The target is a GIY-YIG domain-containing protein from a Candidatus Rokubacteria bacterium, and the binder is an antibody Fv made of one heavy-chain and one light-chain variable domain. Every structure and every binding outcome described here is computed, not measured, so whether any of these designs really binds is unknown. Residues are numbered sequentially along each chain as shown, not by an antibody numbering scheme.

Target sequence: MVPWANPTSYTFSRASVLLNAPERSGVYVLHSKTTWVYIGEGENIREQLLQHLDGPNACISVIPDLTFSYELIPSPRRAWRQDELVSGLRPICNPWGR
Starting design: VH: EVKLEESGGGLVQPGGSMKLSCAASGFKIGPKLYDWVRQSPEKGLEWVAEIMSLGSIIAIHYAESVKGRFTVSRDDSKSSVYLQMNSLRAEDTGIYYCSGGEYDYWGQGTLVTVSA VL: QVVLTQSPGIMSASPGEKVTITCSASSSSDYVYWFQQKPGTSPKLWIYSLSNLASGVPARFRGSGSGTSYSLTISRMEAEDAATYYCQQLEDDIYTFGGGTKLEIK

Co-folded model of the target and the binder:
Amino acid sequence: MVPWANPTSYTFSRASVLLNAPERSGVYVLHSKTTWVYIGEGENIREQLLQHLDGPNACISVIPDLTFSYELIPSPRRAWRQDELVSGLRPICNPWGR
Amino acid sequence: EVKLEESGGGLVQPGGSMKLSCAASGFKIGPKLYDWVRQSPEKGLEWVAEIMSLGSIIAIHYAESVKGRFTVSRDDSKSSVYLQMNSLRAEDTGIYYCSGGEYDYWGQGTLVTVSA
Amino acid sequence: QVVLTQSPGIMSASPGEKVTITCSASSSSDYVYWFQQKPGTSPKLWIYSLSNLASGVPARFRGSGSGTSYSLTISRMEAEDAATYYCQQLEDDIYTFGGGTKLEIK
Repeated sequence: MVPWANPTSYTFSRASVLLNAPERSGVYVLHSKTTWVYIGEGENIREQLLQHLDGPNACISVIPDLTFSYELIPSPRRAWRQDELVSGLRPICNPWGR
Repeated sequence: EVKLEESGGGLVQPGGSMKLSCAASGFKIGPKLYDWVRQSPEKGLEWVAEIMSLGSIIAIHYAESVKGRFTVSRDDSKSSVYLQMNSLRAEDTGIYYCSGGEYDYWGQGTLVTVSA
Repeated sequence: QVVLTQSPGIMSASPGEKVTITCSASSSSDYVYWFQQKPGTSPKLWIYSLSNLASGVPARFRGSGSGTSYSLTISRMEAEDAATYYCQQLEDDIYTFGGGTKLEIK
């Protein structure tokens, strides 16, 4: 398995995202108590997390009590890291297969 | 148990060639990112190369000190990464580590000695 | 061409002392790692993303920094913390390690 088990994590709320999520390039993960929910990447982790709080992804929006974590990683490794983590953890709200 | 294991090190003369292997085992889906990192008493840890793959797309970068002499490659069907080292120099002597993910996994290392 | 300077190169600390190891870069980057290595073993990822502890790292460790200056701090030295610590920075596709700090127990 990919070794993102038990990293530093934060409540997935607007106040917590504004306080704890950096305005930096990287990969982020949304977790529930029992599962990996979503793994994304972007040039600004905070902006990406705020967009998810606004609710455009129906799969994420219906899951209560989420937490988030992140890794600071620049392009181009960022995209490969996100794909690596999605492949290993299989979060329930990421696309898997086509 | 997930594991990375380097092999292929040994003694080689200056100007010679050597190929190192890194085998990944125990992964459900193996790392997409690998780095080669070497270590010597004189220089400590030194990054050598990275290889990243997604399907048929491969991105590769090398440290300036090894460009043109070293070639990294991977064979996902064998869960393996390789480092082909040509035109070896004394300063290439060291323990060569394979690292997977974002430095999440490390092999035990394989010793390369470049000596006349 | 990035240079990372670690300070000090060698240090000793008694059990319970606070330890600070610094890493100074010639160029700014947010992409900083710390590694722990004990003799005869491979390096281990210790701190990633400036301040995040890798899995299994004791809570007495802390990473911090900004711009060109980074620190690894141990709030209370333990015997098992004796090791060599390396910082690493990624800037412009170049991965650079610091020279290492050997931390010994007194």

The site centers on a target helix running from Pro76 to Glu84, together with the neighboring strand residues Glu71 and Leu72, the loop at Ile73 to Ser75, and Arg24 close by. Target Arg77 is the hub. In the starting design, heavy-chain Asp35, Glu50 and Glu102 all form salt bridges with it, and light-chain Tyr95 packs on it and hydrogen-bonds to it. At the edges, heavy-chain Lys32 pairs with target Asp83 and light-chain Asp30 with target Arg24. This is the first working design.

What happens when the heavy chain takes K32D in CDR-H1 and D104E in CDR-H3? The design ranks far worse, so neither mutation is kept. Lys32 had a salt bridge with target Asp83, while Asp104 had no steady target contact. The variant has no reliably predicted pose, so its new contacts can't be read. Losing the positive charge opposite Asp83 may contribute.

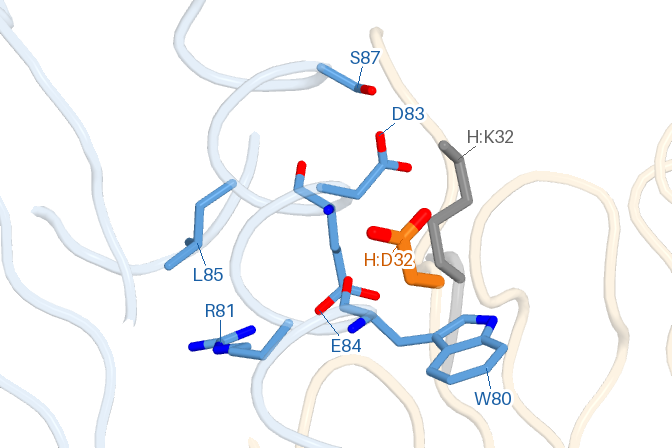
Heavy-chain K32D laid onto the earlier design's pose, with the old side chain gray, the new one orange, and target residues including Trp80, Arg81, Asp83 and Glu84 blue. These views use one predicted model apiece and draw its polar contacts as dashes; the description keeps to bonds found in a majority of the models.

How does the working design respond to heavy-chain D35S in CDR-H1 with G101M in CDR-H3? Predicted binding is reduced, and the working design stands. Asp35 had a salt bridge with target Arg77; Gly101 had no steady contact. Again the model settles on no dependable pose. One possibility is that methionine's bulk disturbs a loop position where glycine had no side chain, but the pair can't be separated.

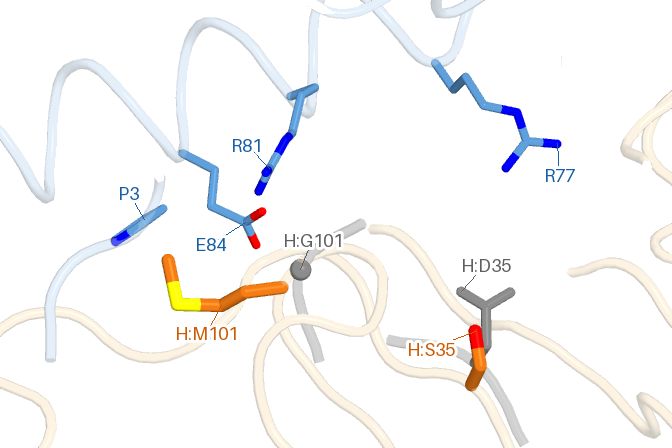
Heavy-chain G101M and D35S, with target residues Pro3, Arg77, Arg81 and Glu84.

Would M52I and G55K, both in heavy-chain CDR-H2, help or hurt? The calculation favors them, and both are carried forward. Ile52 keeps the packing Met52 had on target Pro76 and Arg77. Lys55, like Gly55, makes no steady target contact. Heavy-chain Ala59 now packs on Pro76 as well. Isoleucine's more rigid side chain may suit this surface, though nothing here isolates it from G55K.

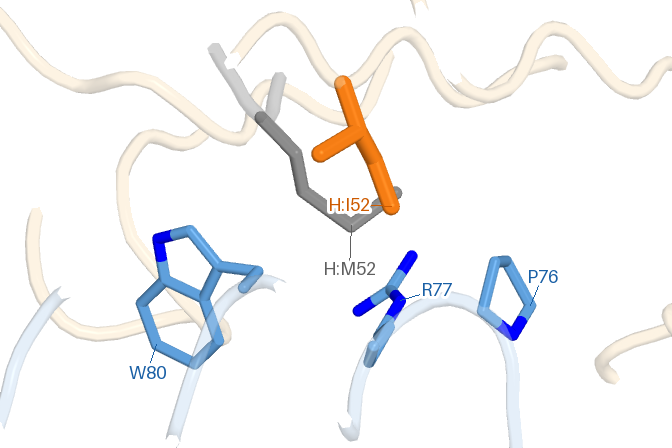
Heavy-chain M52I, with target residues Pro76, Arg77 and Trp80.

Now consider two mutations in light-chain CDR-L3, D93Y and Y95R: where does this design land? It scores below the working design and is set aside. Tyr93 gains packing on target Ser75 and Pro76, which Asp93 only grazed. Arg95 still packs on target Arg77 but loses Tyr95's hydrogen bond, and heavy-chain Glu102 loses its packing there too. Two positive charges close together probably offset the gain at position 93.

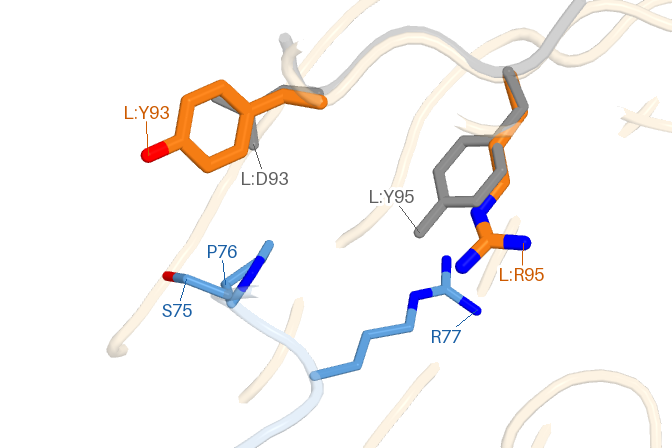
Light-chain Y95R and D93Y, with target residues Ser75, Pro76 and Arg77.

Can tyrosine replace an acid on both chains, as heavy-chain E102Y in CDR-H3 and light-chain D30Y in CDR-L1? This design is strongly disfavored by the calculation, and neither mutation is kept. Glu102 packed on target Arg77 and Trp80 and had a salt bridge with Arg77; Asp30 packed on Arg24 and Leu72 and had a salt bridge with Arg24. No trustworthy pose replaces them. Tyrosine can't supply the negative charge that Asp30 offered Arg24, which may be part of the cost.

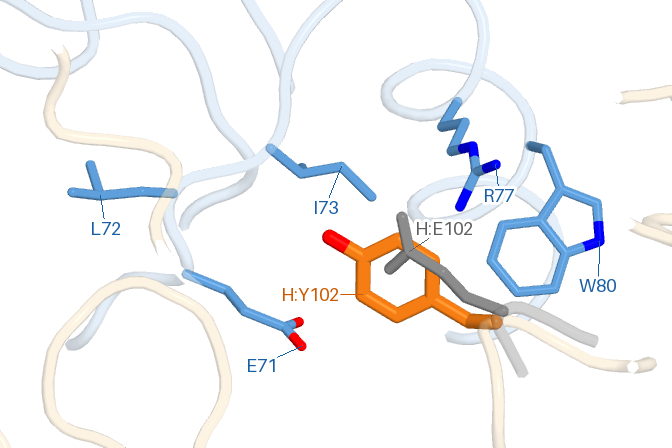
Heavy-chain E102Y, with target residues Glu71, Leu72, Ile73, Arg77 and Trp80.

What follows from heavy-chain I52T in CDR-H2 and light-chain L90W in CDR-L3? The result ranks far worse, leaving the working design unchanged. Ile52 packed on target Pro76 and Arg77, and Leu90 on target Pro74, but the variant's placement is too uncertain to show what becomes of either. Threonine is smaller and more polar than isoleucine, so weaker packing is a plausible factor; tryptophan's size at position 90 could be another.

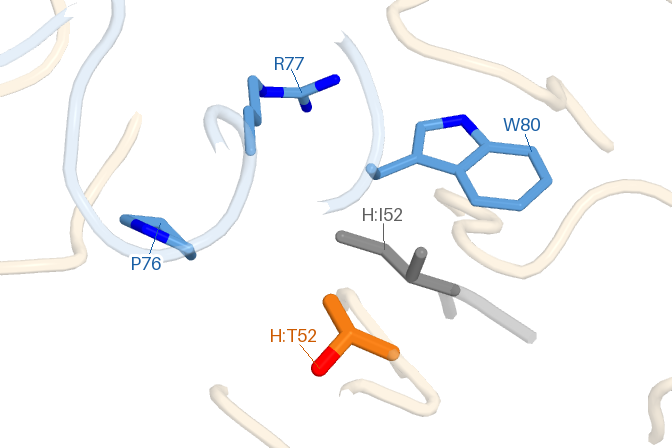
Heavy-chain I52T, with target residues Pro76, Arg77 and Trp80.

Suppose the heavy chain loses two acids at once, through D35S in CDR-H1 and E102K in CDR-H3. What then? Predicted binding is essentially unchanged, and the mutations are not adopted. Both salt bridges to target Arg77 go, and Lys102 brings a like charge near it while packing on target Ile73 and Trp80. Heavy-chain Leu33, Ile52 and Ala59 each lose a contact. In return, heavy-chain His61 hydrogen-bonds to Arg77, light-chain Leu90 packs on it, and light-chain Tyr48 packs on Glu71. These gains may balance the losses.

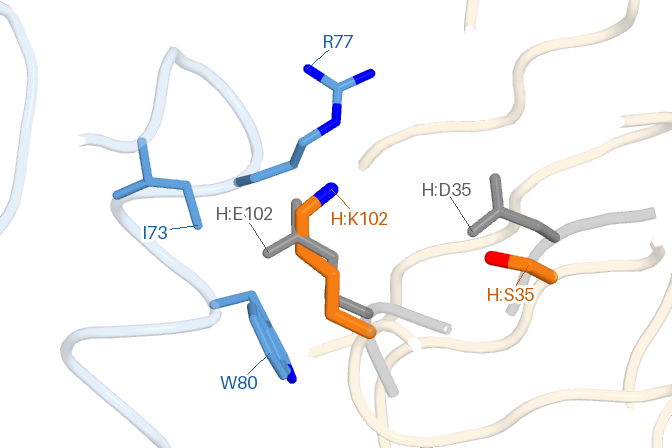
Heavy-chain E102K and D35S, with target residues Ile73, Arg77 and Trp80.

What do light-chain Y31N in CDR-L1 and N52I in CDR-L2 do? This design scores above the previous one, and both mutations join the working design. Tyr31 packed on target Leu72, Ile73 and Pro74, whereas Asn31 packs on Leu72 alone. Ile52 picks up target Ala5 and Asn6, where Asn52 had no steady contact, and light-chain Tyr95 gains Pro74. Heavy-chain Glu102 loses its contacts with Arg77, and light-chain Asp30 its packing on Leu72. The new hydrophobic contact from Ile52 is one likely source of the improvement.

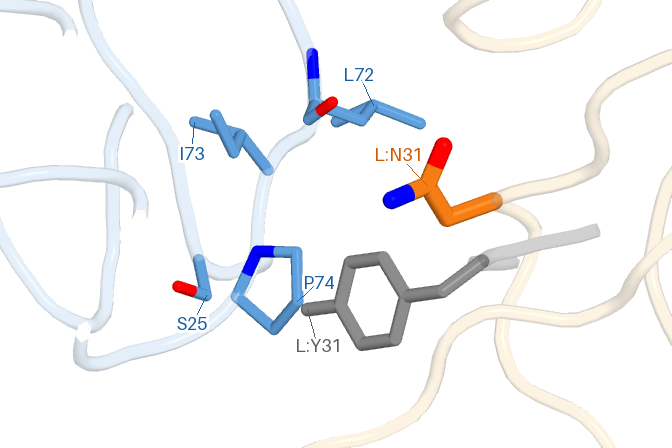
Light-chain Y31N, with target residues Ser25, Leu72, Ile73 and Pro74.

Next come neighbors in heavy-chain CDR-H1, K32M and L33N: how do they fare together? Far worse than the working design, so both are dropped. Lys32 had its salt bridge with target Asp83, and Leu33 packed on target Arg77 and Trp80. The prediction gives no dependable pose for the replacements. Asparagine is a polar side chain where leucine met an aromatic one, which may weaken packing, and methionine has no charge to offer Asp83.

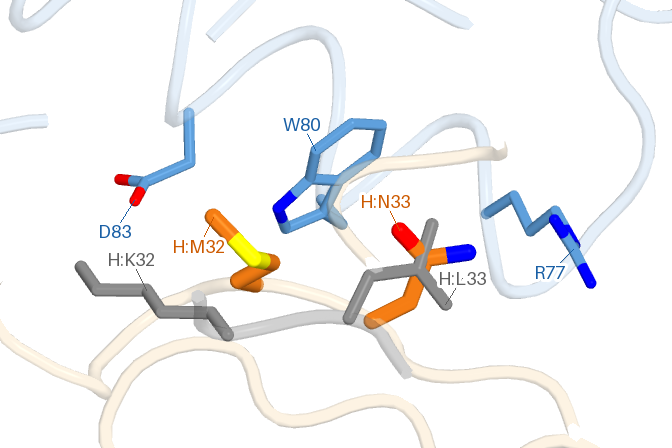
Heavy-chain L33N and K32M laid onto the earlier design's pose, with target residues Arg77, Trp80 and Asp83.

Does it matter if the heavy chain takes S56G in CDR-H2 and D104E in CDR-H3? Hardly: this design ranks about level, and the working design stays as it was. Position 56 has no steady target contact before or after. Asp104 now packs on target Val2, and Glu104 reaches Met1 as well. Glutamate keeps the same charge on a slightly longer side chain, consistent with so small an effect.

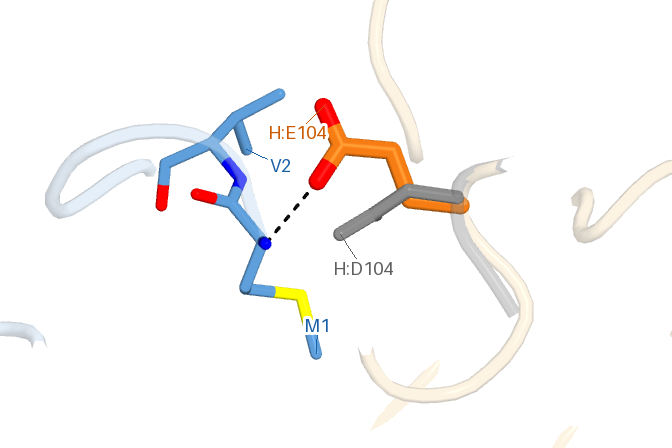
Heavy-chain D104E, with target residues Met1 and Val2.

What if two acids in heavy-chain CDR-H3 become uncharged, through E102L and D104G? The design ranks worse, and neither mutation is carried forward. Glu102 packed on target Ile73 and Trp80; Leu102 keeps only Trp80. Gly104 loses Asp104's packing on Val2, while light-chain Tyr48 gains a hydrogen bond to Glu71. Glycine has no side chain to make contacts, so D104G may carry some of the penalty.

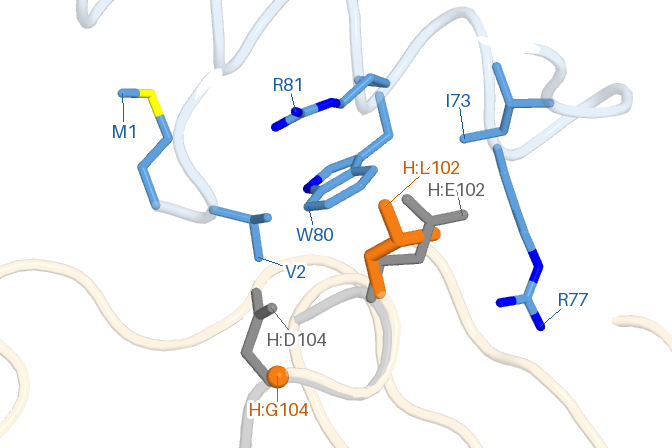
Heavy-chain E102L and D104G, with target residues including Met1, Val2, Ile73, Arg77 and Trp80.

Try E102L again, this time with light-chain L90D in CDR-L3. Where does it rank? Better, and both mutations enter the working design. Leu102 packs on target Arg77 and Trp80. Asp90 keeps Leu90's packing on Pro74 and adds a salt bridge with Arg77, while heavy-chain Tyr103 now packs on and hydrogen-bonds to that arginine. Some heavy-chain packing by Leu33, Ile52 and Leu54 is lost. Opposite charges meeting at Arg77 probably help, though E102L's share is unknown.

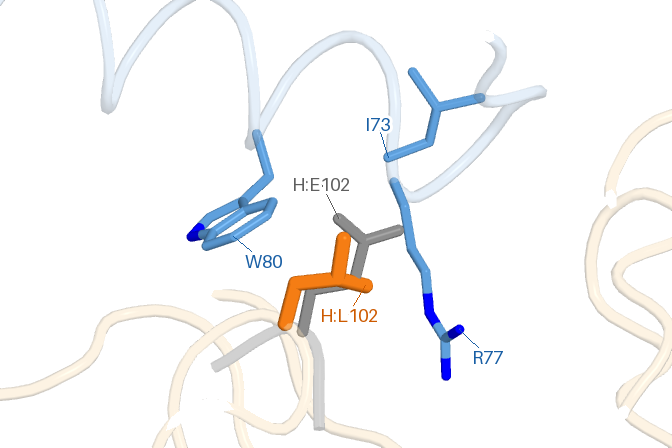
Heavy-chain E102L, with target residues Ile73, Arg77 and Trp80.

How does the model judge heavy-chain L33N in CDR-H1 alongside light-chain S49V in CDR-L2? It disfavors them heavily, and the working design remains. Leu33 packed on target Trp80. Ser49 packed on Glu71 and Leu72, and its side chain hydrogen-bonded to the backbone of Leu72. No new pose can be trusted. Valine can't form that hydrogen bond, a likely contributor alongside the polar asparagine.

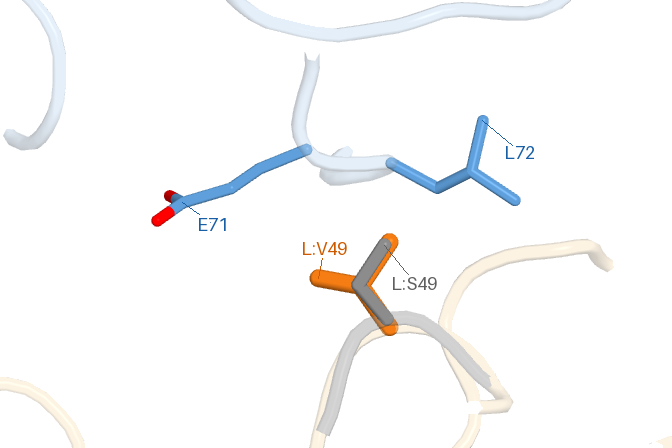
Light-chain S49V laid onto the earlier design's pose, with target residues Glu71 and Leu72.

What if position 49 becomes aromatic, with light-chain S49F, while heavy-chain CDR-H3 takes Y103S? Predicted binding is greatly reduced, so both are rejected. Phe49 packs on target Ala5, Glu71 and Ile73 but loses the hydrogen bond to Leu72. Ser103 gives up Tyr103's packing and hydrogen bond, making only marginal contact with Arg77. Other heavy-chain residues gain packing, yet the loss of two hydrogen bonds may outweigh it.

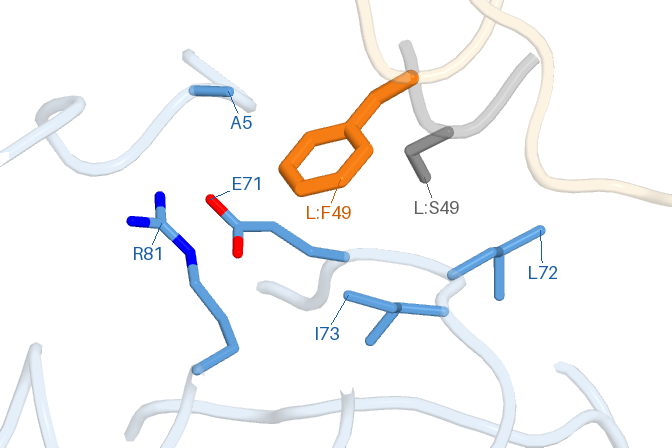
Light-chain S49F, with target residues Ala5, Glu71, Leu72, Ile73 and Arg81.

And arginine on both chains, as heavy-chain L102R in CDR-H3 and light-chain S49R in CDR-L2? That design scores far below the working one, which is retained. Leu102 packed on target Arg77 and Trp80, and Ser49 had its contacts with Glu71 and Leu72. The variant's pose is unreliable, so the contacts offer no direct explanation. Arginine is much larger than serine, and crowding at position 49 is a reasonable suspicion.

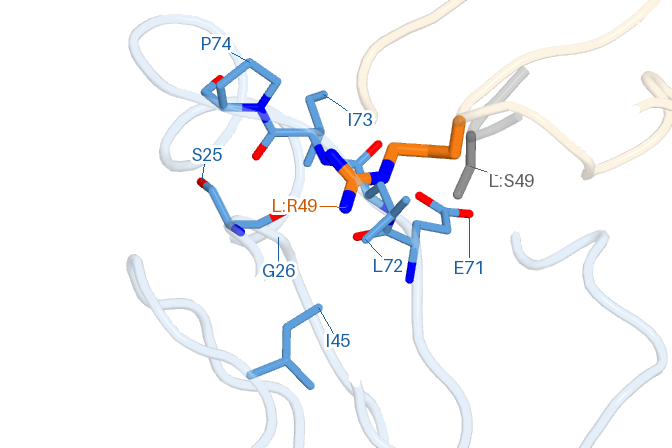
Light-chain S49R laid onto the earlier design's pose, with target residues including Glu71, Leu72, Ile73 and Pro74.

What changes with heavy-chain L102Q in CDR-H3 and light-chain Y33L in CDR-L1? Very little: predicted binding is about the same, and the mutations are not kept. Gln102 packs on target Trp80 but no longer on Arg77, and Leu33 on the light chain loses Tyr33's hydrogen bond to Arg77. Heavy-chain Leu33 and Ile52 gain packing on Arg77. Those shifts may roughly cancel.

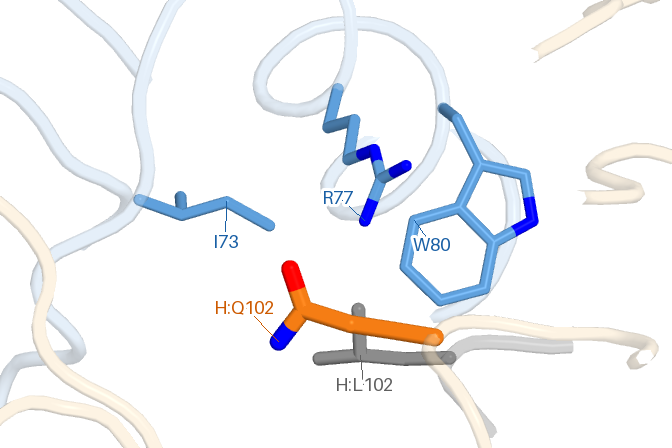
Heavy-chain L102Q, with target residues Ile73, Arg77 and Trp80.

Finally, how do heavy-chain P31L in CDR-H1 and L54T in CDR-H2 perform? They rank better, and both are carried forward. Position 31 has no steady target contact either way. Leu54 packed on target Ala79 and Asp83; Thr54 packs on Ala79 and Trp80. Heavy-chain Glu50 and Ile52 gain packing on Arg77, but Lys32 loses its salt bridge with Asp83. The contacts don't clearly explain the improvement.

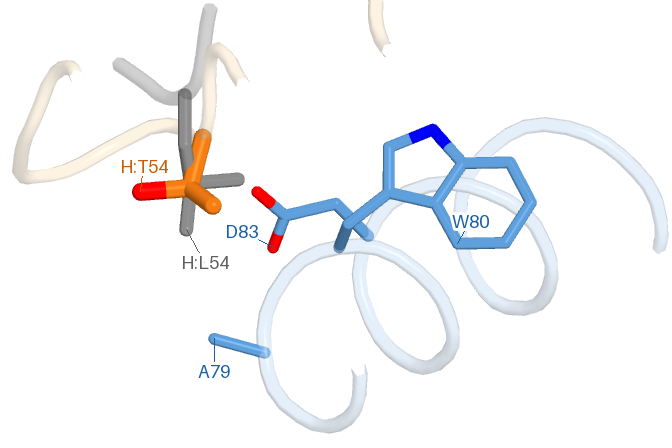
Heavy-chain L54T, with target residues Ala79, Trp80 and Asp83.

This last working design is the overall best. It ranks far better than the starting design, and its interface is predicted with confidence. It carries heavy-chain P31L, M52I, L54T, G55K and E102L, and light-chain Y31N, N52I and L90D.

Final design: VH: EVKLEESGGGLVQPGGSMKLSCAASGFKIGLKLYDWVRQSPEKGLEWVAEIISTKSIIAIHYAESVKGRFTVSRDDSKSSVYLQMNSLRAEDTGIYYCSGGLYDYWGQGTLVTVSA VL: QVVLTQSPGIMSASPGEKVTITCSASSSSDNVYWFQQKPGTSPKLWIYSLSILASGVPARFRGSGSGTSYSLTISRMEAEDAATYYCQQDEDDIYTFGGGTKLEIK

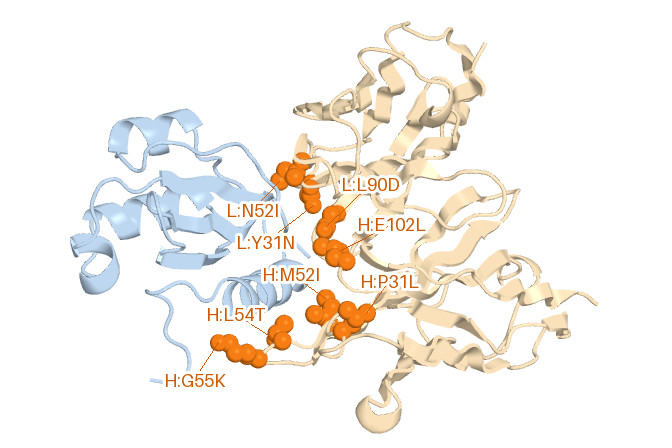
The whole final complex, with the target pale blue, the binder pale orange, and the side chains that differ from the start shown as orange spheres.

What, then, does this target want from a binder? The predictions favor acids around target Arg77: in the final design heavy-chain Asp35 and Glu50 and light-chain Asp90 all form salt bridges with it. No single acid is proven essential, since D35S with E102K was neutral. Tyrosines at heavy-chain 103 and light-chain 95 add packing there, and the designs that replaced them ranked lower.

Beside that hub, hydrophobic side chains suit heavy-chain 33 and 52, facing target Trp80 and Pro76; asparagine at 33 and threonine at 52 appeared only in designs that ranked far worse. Heavy-chain 102 is more tolerant, and its results depend on the partner mutation. On the light chain, the predictions favor a small serine at 49 for Leu72, an acid at 30 for Arg24, and isoleucine at 52 for Ala5 and Asn6.

What should be avoided? Chiefly, larger replacements for light-chain Ser49, polar ones for heavy-chain Leu33, and arginine at light-chain 95. Replacing heavy-chain Lys32 also looks risky, even though its salt bridge is absent at the end. Because every design changed two residues at once, these are leanings rather than isolated effects.